Mutating a minibinder against an SSI family proteinase inhibitor

The target is an SSI family serine proteinase inhibitor from Streptomycetaceae: MNRKTAAALIASVVLAGLGTSSAAATGGGGETSLRLTITHPGADAAAPAASSTRSVVLSCDPPSGPHPKAAEACKDLDASEGKLERPTGTVCILIYAPVIAQAEGLWHGRPVSFKHTYGNDCELRAGTRSVFAF

The starting design is a 74-residue minibinder with three helices: SELERELRELAFENFFRHRGFAKSEEDFKIFMKWLRRKLRPIFPKISKEKFDKLMDEYEKELFEKWKEYRRENQ

Backbone model:
């Protein structure tokens, strides 16, 4: 019996890899999983809480998680090749009520770290389409 | 000019209305960057060079006013 013949069975087992649903993504792709955060910082003299924050996790391929527009958000990320910003031409009112958008995680296996302050909610929607639409 | 006066008035009005959101120097710079972006298309007849020079001048003045405001509200 030749040792080279026995090694063929070991090579078959290596294809299993570590990832689970990586069965769908074991090729060259990669996981898309982003924690998306929207923060409304407070102003001075704001009597109640100074700020508020909300977060959701967005997964793609397939779209999933608690994001209310996960399918659209995943399509928007693909259209922008993983960039959180893909501006529309929407004109927004000249009022400063800042909102901070953050994204941390992976897009197709590549690390993403995004933070941007928009002047108001209209600008957030115009700048990020469905990705921060929660 | 009349356009330059209008630009200054709008910039200063927006600062005084919204200065409470700028709690750090970084916040102030973010606000001023937002303000430049929003005001530029409103004043298309002011050249880019002149607009930038005016806004630089206003930013320096507003930064001093912002520092005063922060001292009074800390």
């Amino acid at each position: 019996m030749n040792r080279k013949t026995a090694a063929a069975l070991i090579a078959s087992v290596v294809l299993a890899g570590l990832g689970t649903s990586s069965a769908a993504a074991t090729g060259g792709g990669g996981e898309t999983s982003l924690r998306l955060t929207i923060t409304h910082p407070g102003a001075d003299a704001a009597a109640p809480a100074a700020s508020s924050t909300r977060s959701v996790v967005l997964s793609c391929d397939p779209p999933s998680g608690p994001h209310p527009k996960a399918a659209e958000a995943c399509k928007d990320l693909d259209a922008s090749e993983g960039k959180l910003e893909r501006p529309t031409g929407t004109v927004c009112i000249l009022i400063y009520a800042p909102v901070i958008a953050q994204a941390e995680g992976l897009w197709h296996g590549r690390p993403v770290s995004f933070k941007h302050t928009y002047g108001n909610d209209c600008e957030l929607r115009a700048g990020t389409r469905s990705v921060f639409a929660f | 000019s009349e356009l330059e006066r209008e630009l200054r008035e709008l910039a200063f009005e927006n600062f005084f209305r919204h200065r409470g959101f700028a709690k750090s120097e970084e916040d102030f710079k973010i606000f001023m960057k937002w303000l430049r972006r929003k005001l530029r298309p409103i004043f298309p007849k002011i050249s880019k060079e002149k607009f930038d020079k005016l806004m630089d001048e206003y930013e320096k003045e507003l930064f001093e006013k912002w520092k005063e405001y922060r001292r009074e509200n800390q």

The site on the target consists mostly of loops, one stretch running from P41 to D44 and another from C92 to P98. Loop residue G119, strand residue T117 and helical E123 complete it. All structures and binding outcomes here are computed, not measured. Each mutant is made from the running best, initially the starting design, and compared with it.

Mutant 1. I30, in the binder's second helix, packs against target T117. Would I30M likely compromise the binder's hold on the target? Prediction: Yes, likely compromising it. Methionine still reaches T117, so the contacts do not explain the loss, though a flexible chain may fit less snugly than branched isoleucine. I30 stays.

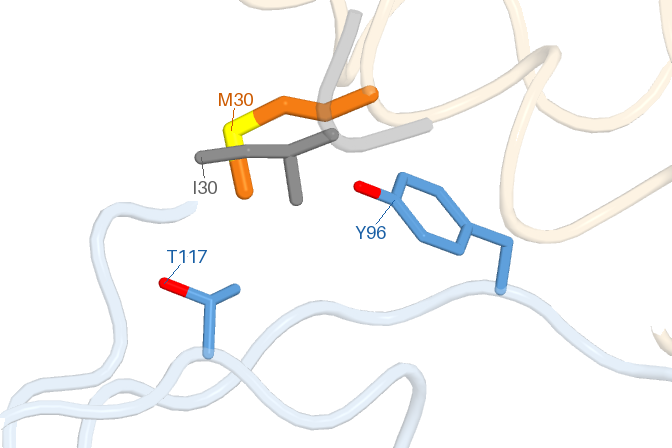
I30M near target Y96 and T117, with the old side chain gray, the new one orange and target residues blue. In every panel, a dashed line is a polar contact in that particular model; a bond that most other predictions lack is treated as absent in the text.

Mutant 2. Binder loop residue K23 hydrogen-bonds to the backbone of target G42 and rests against A43. Does K23F reduce affinity for the target? Prediction: No, affinity seems about steady. Phenylalanine lies against target G42, A43 and D44, while binder H18 loses touch with target I95. The new packing may offset the lost hydrogen bond. The mutation is not kept.

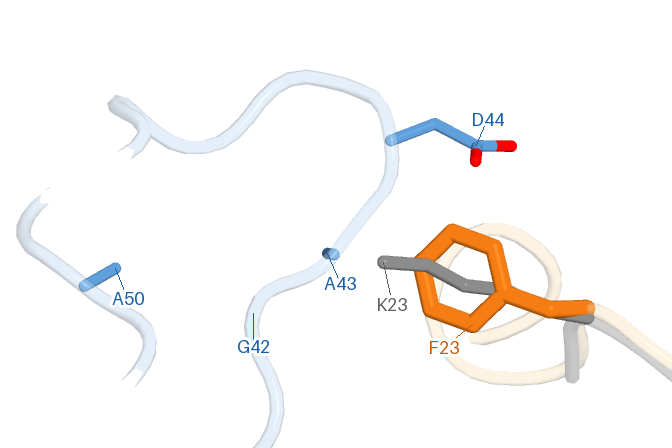
K23F with target G42, A43, D44 and A50.

Mutant 3. A22, in the same binder loop, has no steady contact with the target. Does A22L improve binding, or is it a liability? Prediction: It improves binding. Leucine only grazes target Y96, so it may add a little nonpolar cover there or help settle the loop. A22L joins the running best.

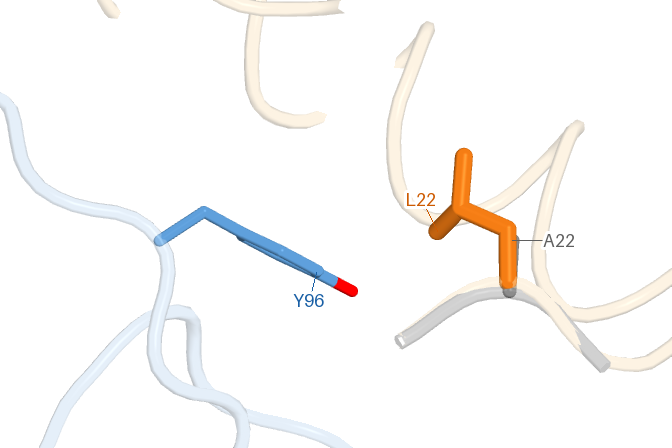
A22L beside target Y96.

Mutant 4. K65, in the binder's third helix, also makes no lasting target contact. Would K65A likely weaken the binder's hold? Prediction: Unlikely; the hold would probably tighten. Alanine makes no contact either, so any benefit is presumably indirect, perhaps from its strong preference for helices. K65A is carried forward alongside A22L.

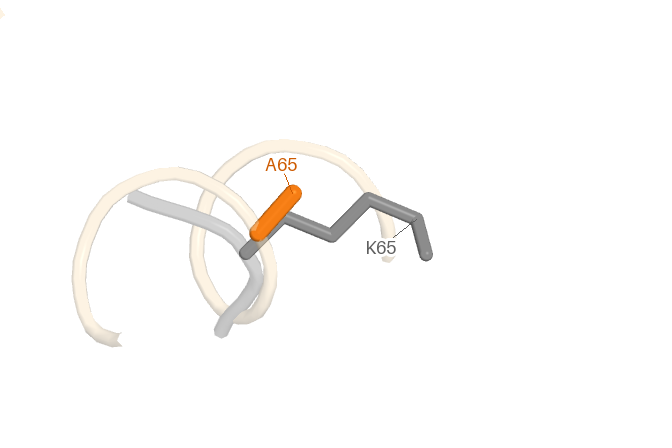
K65A, with no target residue close enough to be drawn.

Mutant 5. L10, in the binder's first helix, packs against target L94. Does L10H reduce affinity? Prediction: Yes, affinity seems to fall sharply. The mutant cannot be placed on the target with confidence. A polar ring is probably a poor substitute in a nonpolar contact between leucines, and it may also upset the binder's own packing. L10 stays.

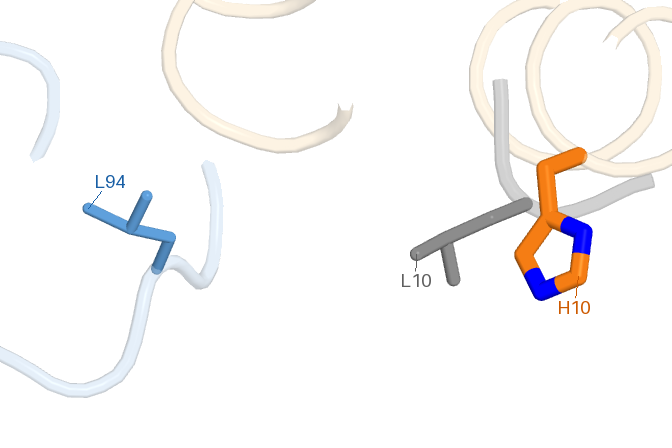
L10H beside target L94.

Mutant 6. Binder F21, in the first helix, bridges two target loops, touching G42 and A43 in one and Y96, A97 and P98 in the other. Does F21Y help binding, or is it a liability? Prediction: It's a liability. Tyrosine touches the same residues, which suggests that its added hydroxyl is unwelcome in these largely nonpolar surroundings. F21 is retained.

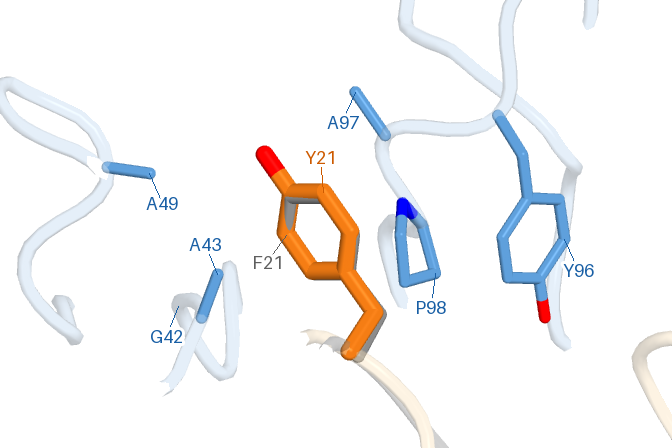
F21Y among target G42, A43, A49, Y96, A97 and P98.

Mutant 7. In the running best, binder K23 hydrogen-bonds to the backbone of target P41 and G42 and packs against A43. Would K23L likely compromise the hold? Prediction: Yes, and probably severely. No reliable bound arrangement emerges. Leucine cannot make lysine's hydrogen bonds, but neither can the tolerated phenylalanine, so leucine may also lack the flat surface that could compensate. K23 stays.

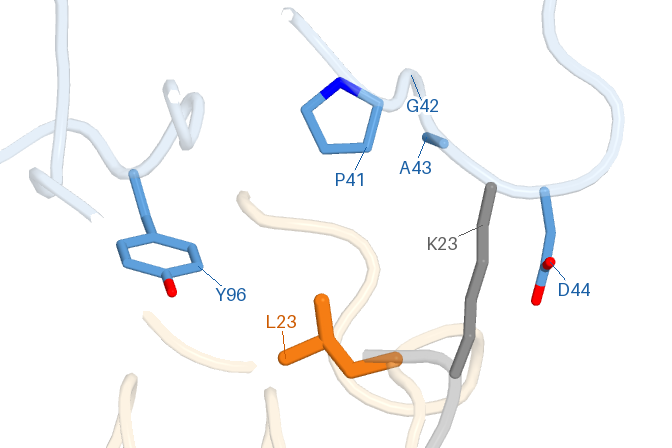
K23L overlaid on the earlier design's pose, with target P41, G42, A43, D44 and Y96.

Mutant 8. Y69, in the binder's third helix, hydrogen-bonds to target D44. Does Y69H lower affinity? Prediction: No, affinity seems largely unchanged. Histidine has no steady target contact, while binder K23 now packs against D44. The tyrosine's hydrogen bond therefore looks dispensable, but with no clear gain the running best keeps Y69.

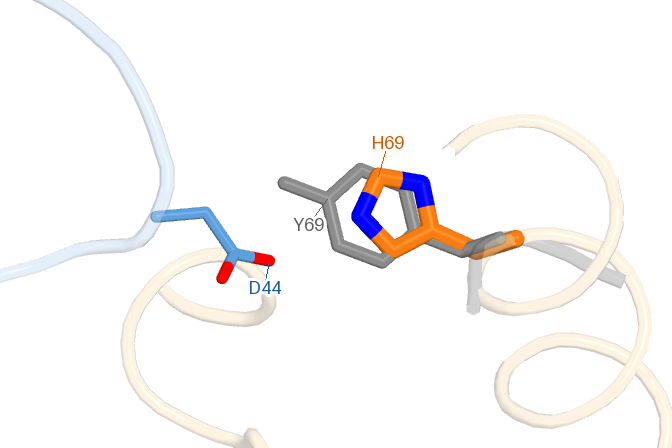
Y69H near target D44.

Mutant 9. H18, in the binder's first helix, lies against target I95 and Y96 and hydrogen-bonds to the Y96 backbone. Does H18W improve binding, or is it a liability? Prediction: It's a serious liability. The modelling finds no convincing way to dock this mutant. Tryptophan's fused rings may be too bulky for the space beside the target loop. The mutation is dropped.

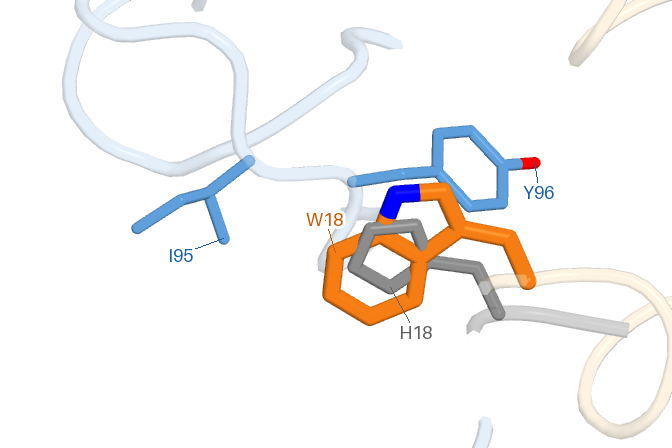
H18W with target I95 and Y96.

Mutant 10. Binder Y69 still makes its hydrogen bond to target D44. Would Y69K likely loosen the hold? Prediction: Yes, it would probably loosen. Despite its opposite charge, lysine forms no steady contact with D44, and binder K23 again packs there. Histidine loses the same hydrogen bond without a predicted cost, so the difference may lie in losing the ring or adding a positive charge. Y69 stays.

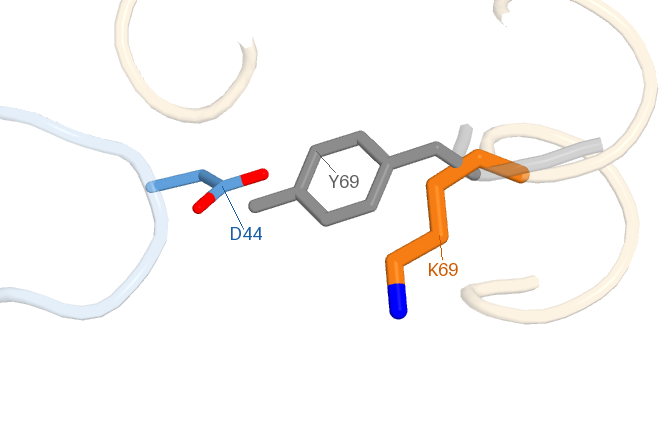
Y69K near target D44.

Mutant 11. Binder K23 meets the backbone of target P41 and G42 through hydrogen bonds and leans on A43. Does K23R reduce affinity? Prediction: Yes, affinity seems to drop steeply. Arginine hydrogen-bonds to the A43 backbone instead, giving up lysine's contacts. Since the charge is preserved and neutral phenylalanine is tolerated, fit against this loop appears to matter more than charge. K23 is retained.

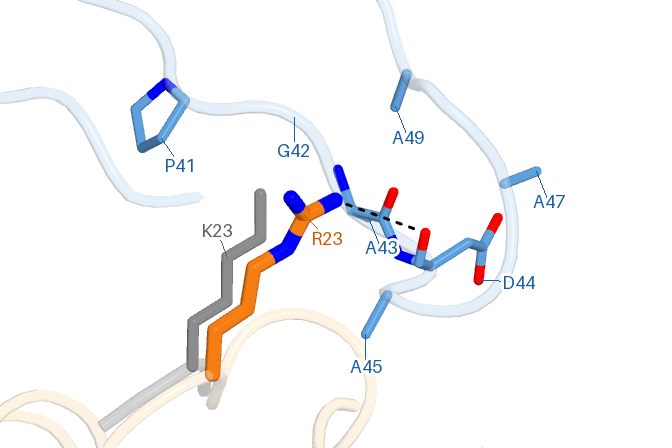
K23R with target P41, G42, A43, D44, A45, A47 and A49.

Mutant 12. I42, in the binder's second helix, only brushes target L94. Is I42Y an improvement or a liability for binding? Prediction: It's a major liability. Tyrosine has no steady target contact. Losing so light a touch hardly explains the size of the effect; the ring may disturb how the binder's helices pack together. I42 stays.

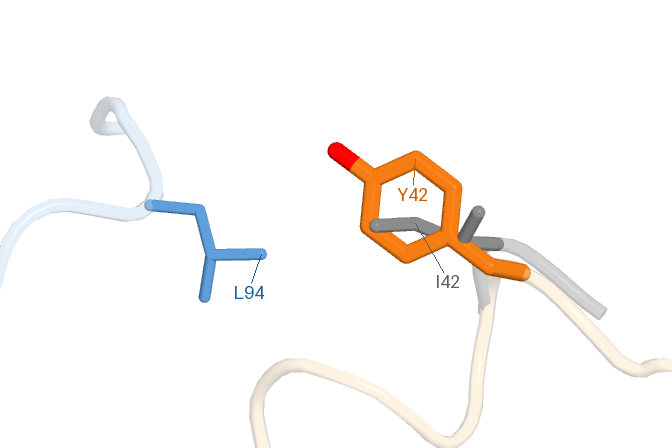
I42Y near target L94.

Mutant 13. N14, in the binder's first helix, lightly touches target L94 and Y96 in the running best. Would N14F likely compromise the hold? Prediction: Yes, probably to a large degree. The predicted placement becomes unreliable. Although the nearby target residues are hydrophobic, there may be too little room for a phenyl ring where asparagine sits. N14 is kept.

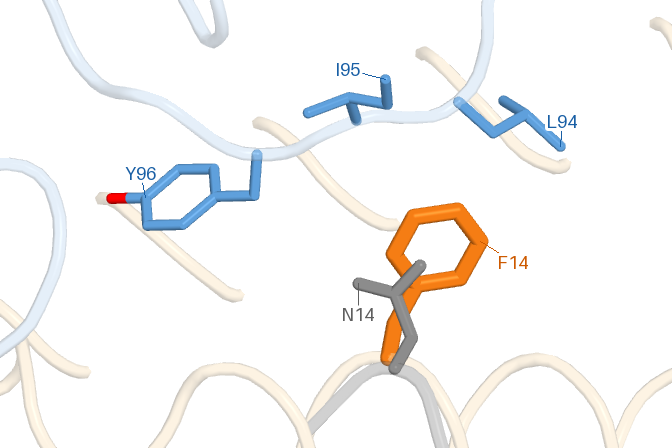
N14F with target L94, I95 and Y96.

Mutant 14. K38, in the binder's second helix, forms a salt bridge with target E123, hydrogen-bonds to the C92 backbone and packs against L94. Does K38A reduce affinity? Prediction: Yes, affinity seems to decrease. Alanine keeps only the L94 contact, and binder H18 loses its packing against target I95. The missing salt bridge and hydrogen bond are the likely cause. K38 stays.

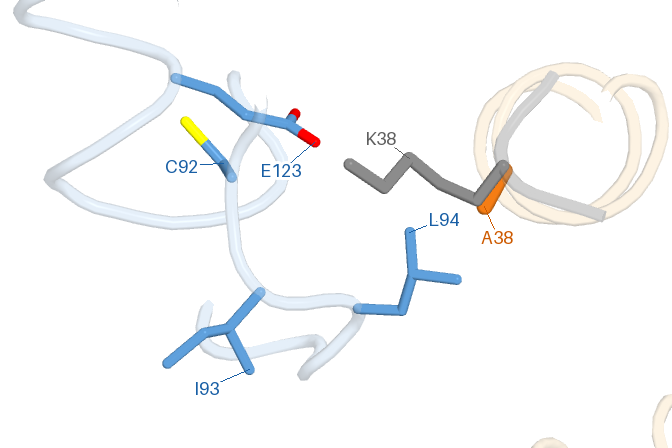
K38A with target C92, I93, L94 and E123.

Mutant 15. Binder I42 still makes only glancing contact with target L94. Does I42W improve binding, or is it a liability? Prediction: It's a liability, though a smaller one than tyrosine. Tryptophan has no steady target contact, while binder N14 now packs against L94. Both aromatics seem to fit poorly here, but bulk alone cannot explain why the larger costs less. I42 is retained.

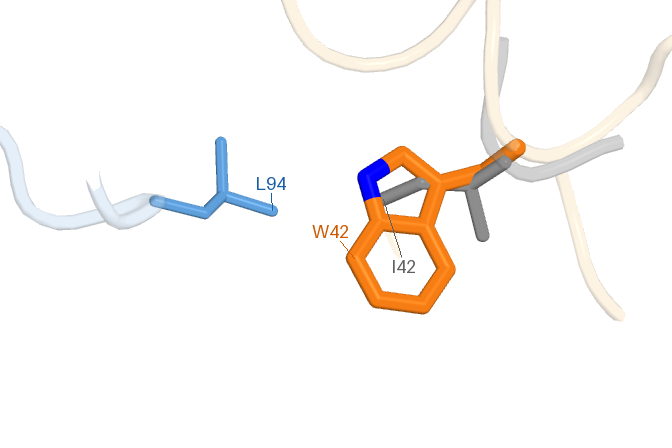
I42W near target L94.

Mutant 16. W34, in the binder's second helix, packs against target L94, I95, Y96 and G119 and hydrogen-bonds to E123. Would W34M likely undermine the hold? Prediction: Yes, and probably badly. No trustworthy model of the complex results. Methionine offers neither the broad ring surface nor the hydrogen-bonding NH, and either loss could be responsible. W34 stays.

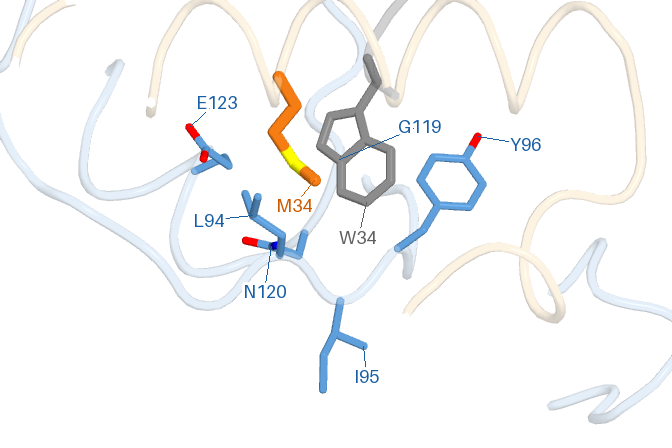
W34M with target L94, I95, Y96, G119, N120 and E123.

Mutant 17. Binder H18 packs against target I95 and Y96, with a hydrogen bond to the Y96 backbone. Does H18Y reduce affinity? Prediction: No, affinity seems to increase. Tyrosine packs against both residues without that hydrogen bond, and binder F21 loses contact with target A97. A single six-membered ring may fill the space better than histidine while avoiding tryptophan's width. H18Y is carried forward.

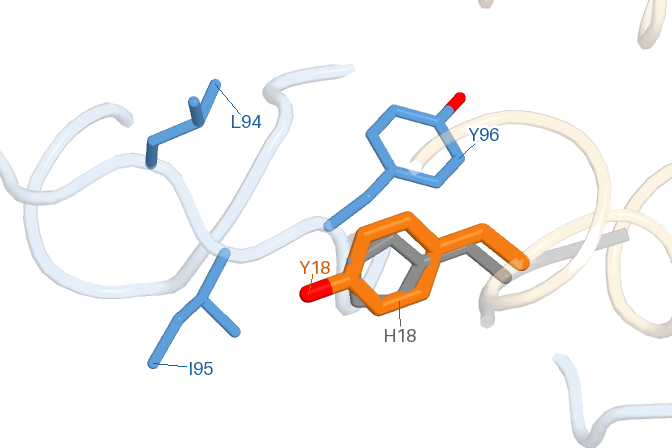
H18Y with target L94, I95 and Y96.

The best design overall combines H18Y, A22L and K65A. It is predicted to bind far better than the starting design, and its interface is modelled with confidence.

Its sequence is: SELERELRELAFENFFRYRGFLKSEEDFKIFMKWLRRKLRPIFPKISKEKFDKLMDEYEKELFEAWKEYRRENQ

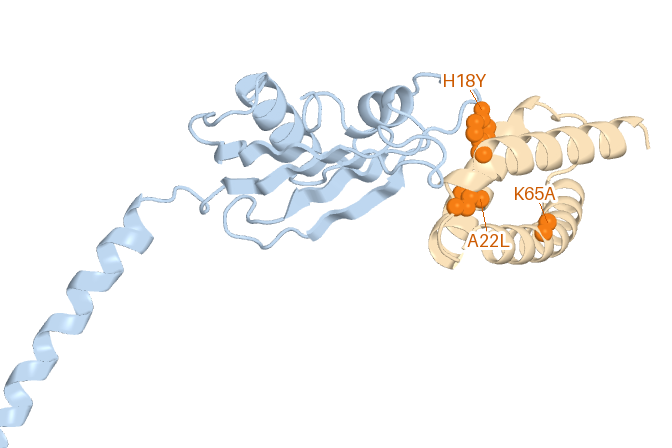
The whole final complex, with the target pale blue, the binder pale orange and side chains that differ from the start shown as orange spheres.

For this target, the predictions favor aromatic side chains gathered around its L94 to Y96 stretch. On the binder, that means tryptophan at 34, tyrosine at 18 and phenylalanine at 21, with F31 also touching target Y96, though untested. They favor lysine at 38, which reaches target E123 and the C92 backbone, and isoleucine at 30 against target T117. Binder R37 adds a salt bridge to E123, and G20 a backbone hydrogen bond to target D44; neither is varied here.

Along the target's P41 to D44 loop, the predictions accept lysine or phenylalanine at binder position 23, and tyrosine or histidine at 69. At the edge of the interface and beyond it, they favor leucine at 22 and alanine at 65.

They argue against replacing binder W34 with methionine, shortening K38 to alanine, adding a hydroxyl to F21, or placing tryptophan at 18, methionine at 30, leucine or arginine at 23, or lysine at 69. Beside target L94, they favor leaving binder L10, N14 and I42 as they are: even where the contact is light, the rings tried there are all predicted to weaken binding.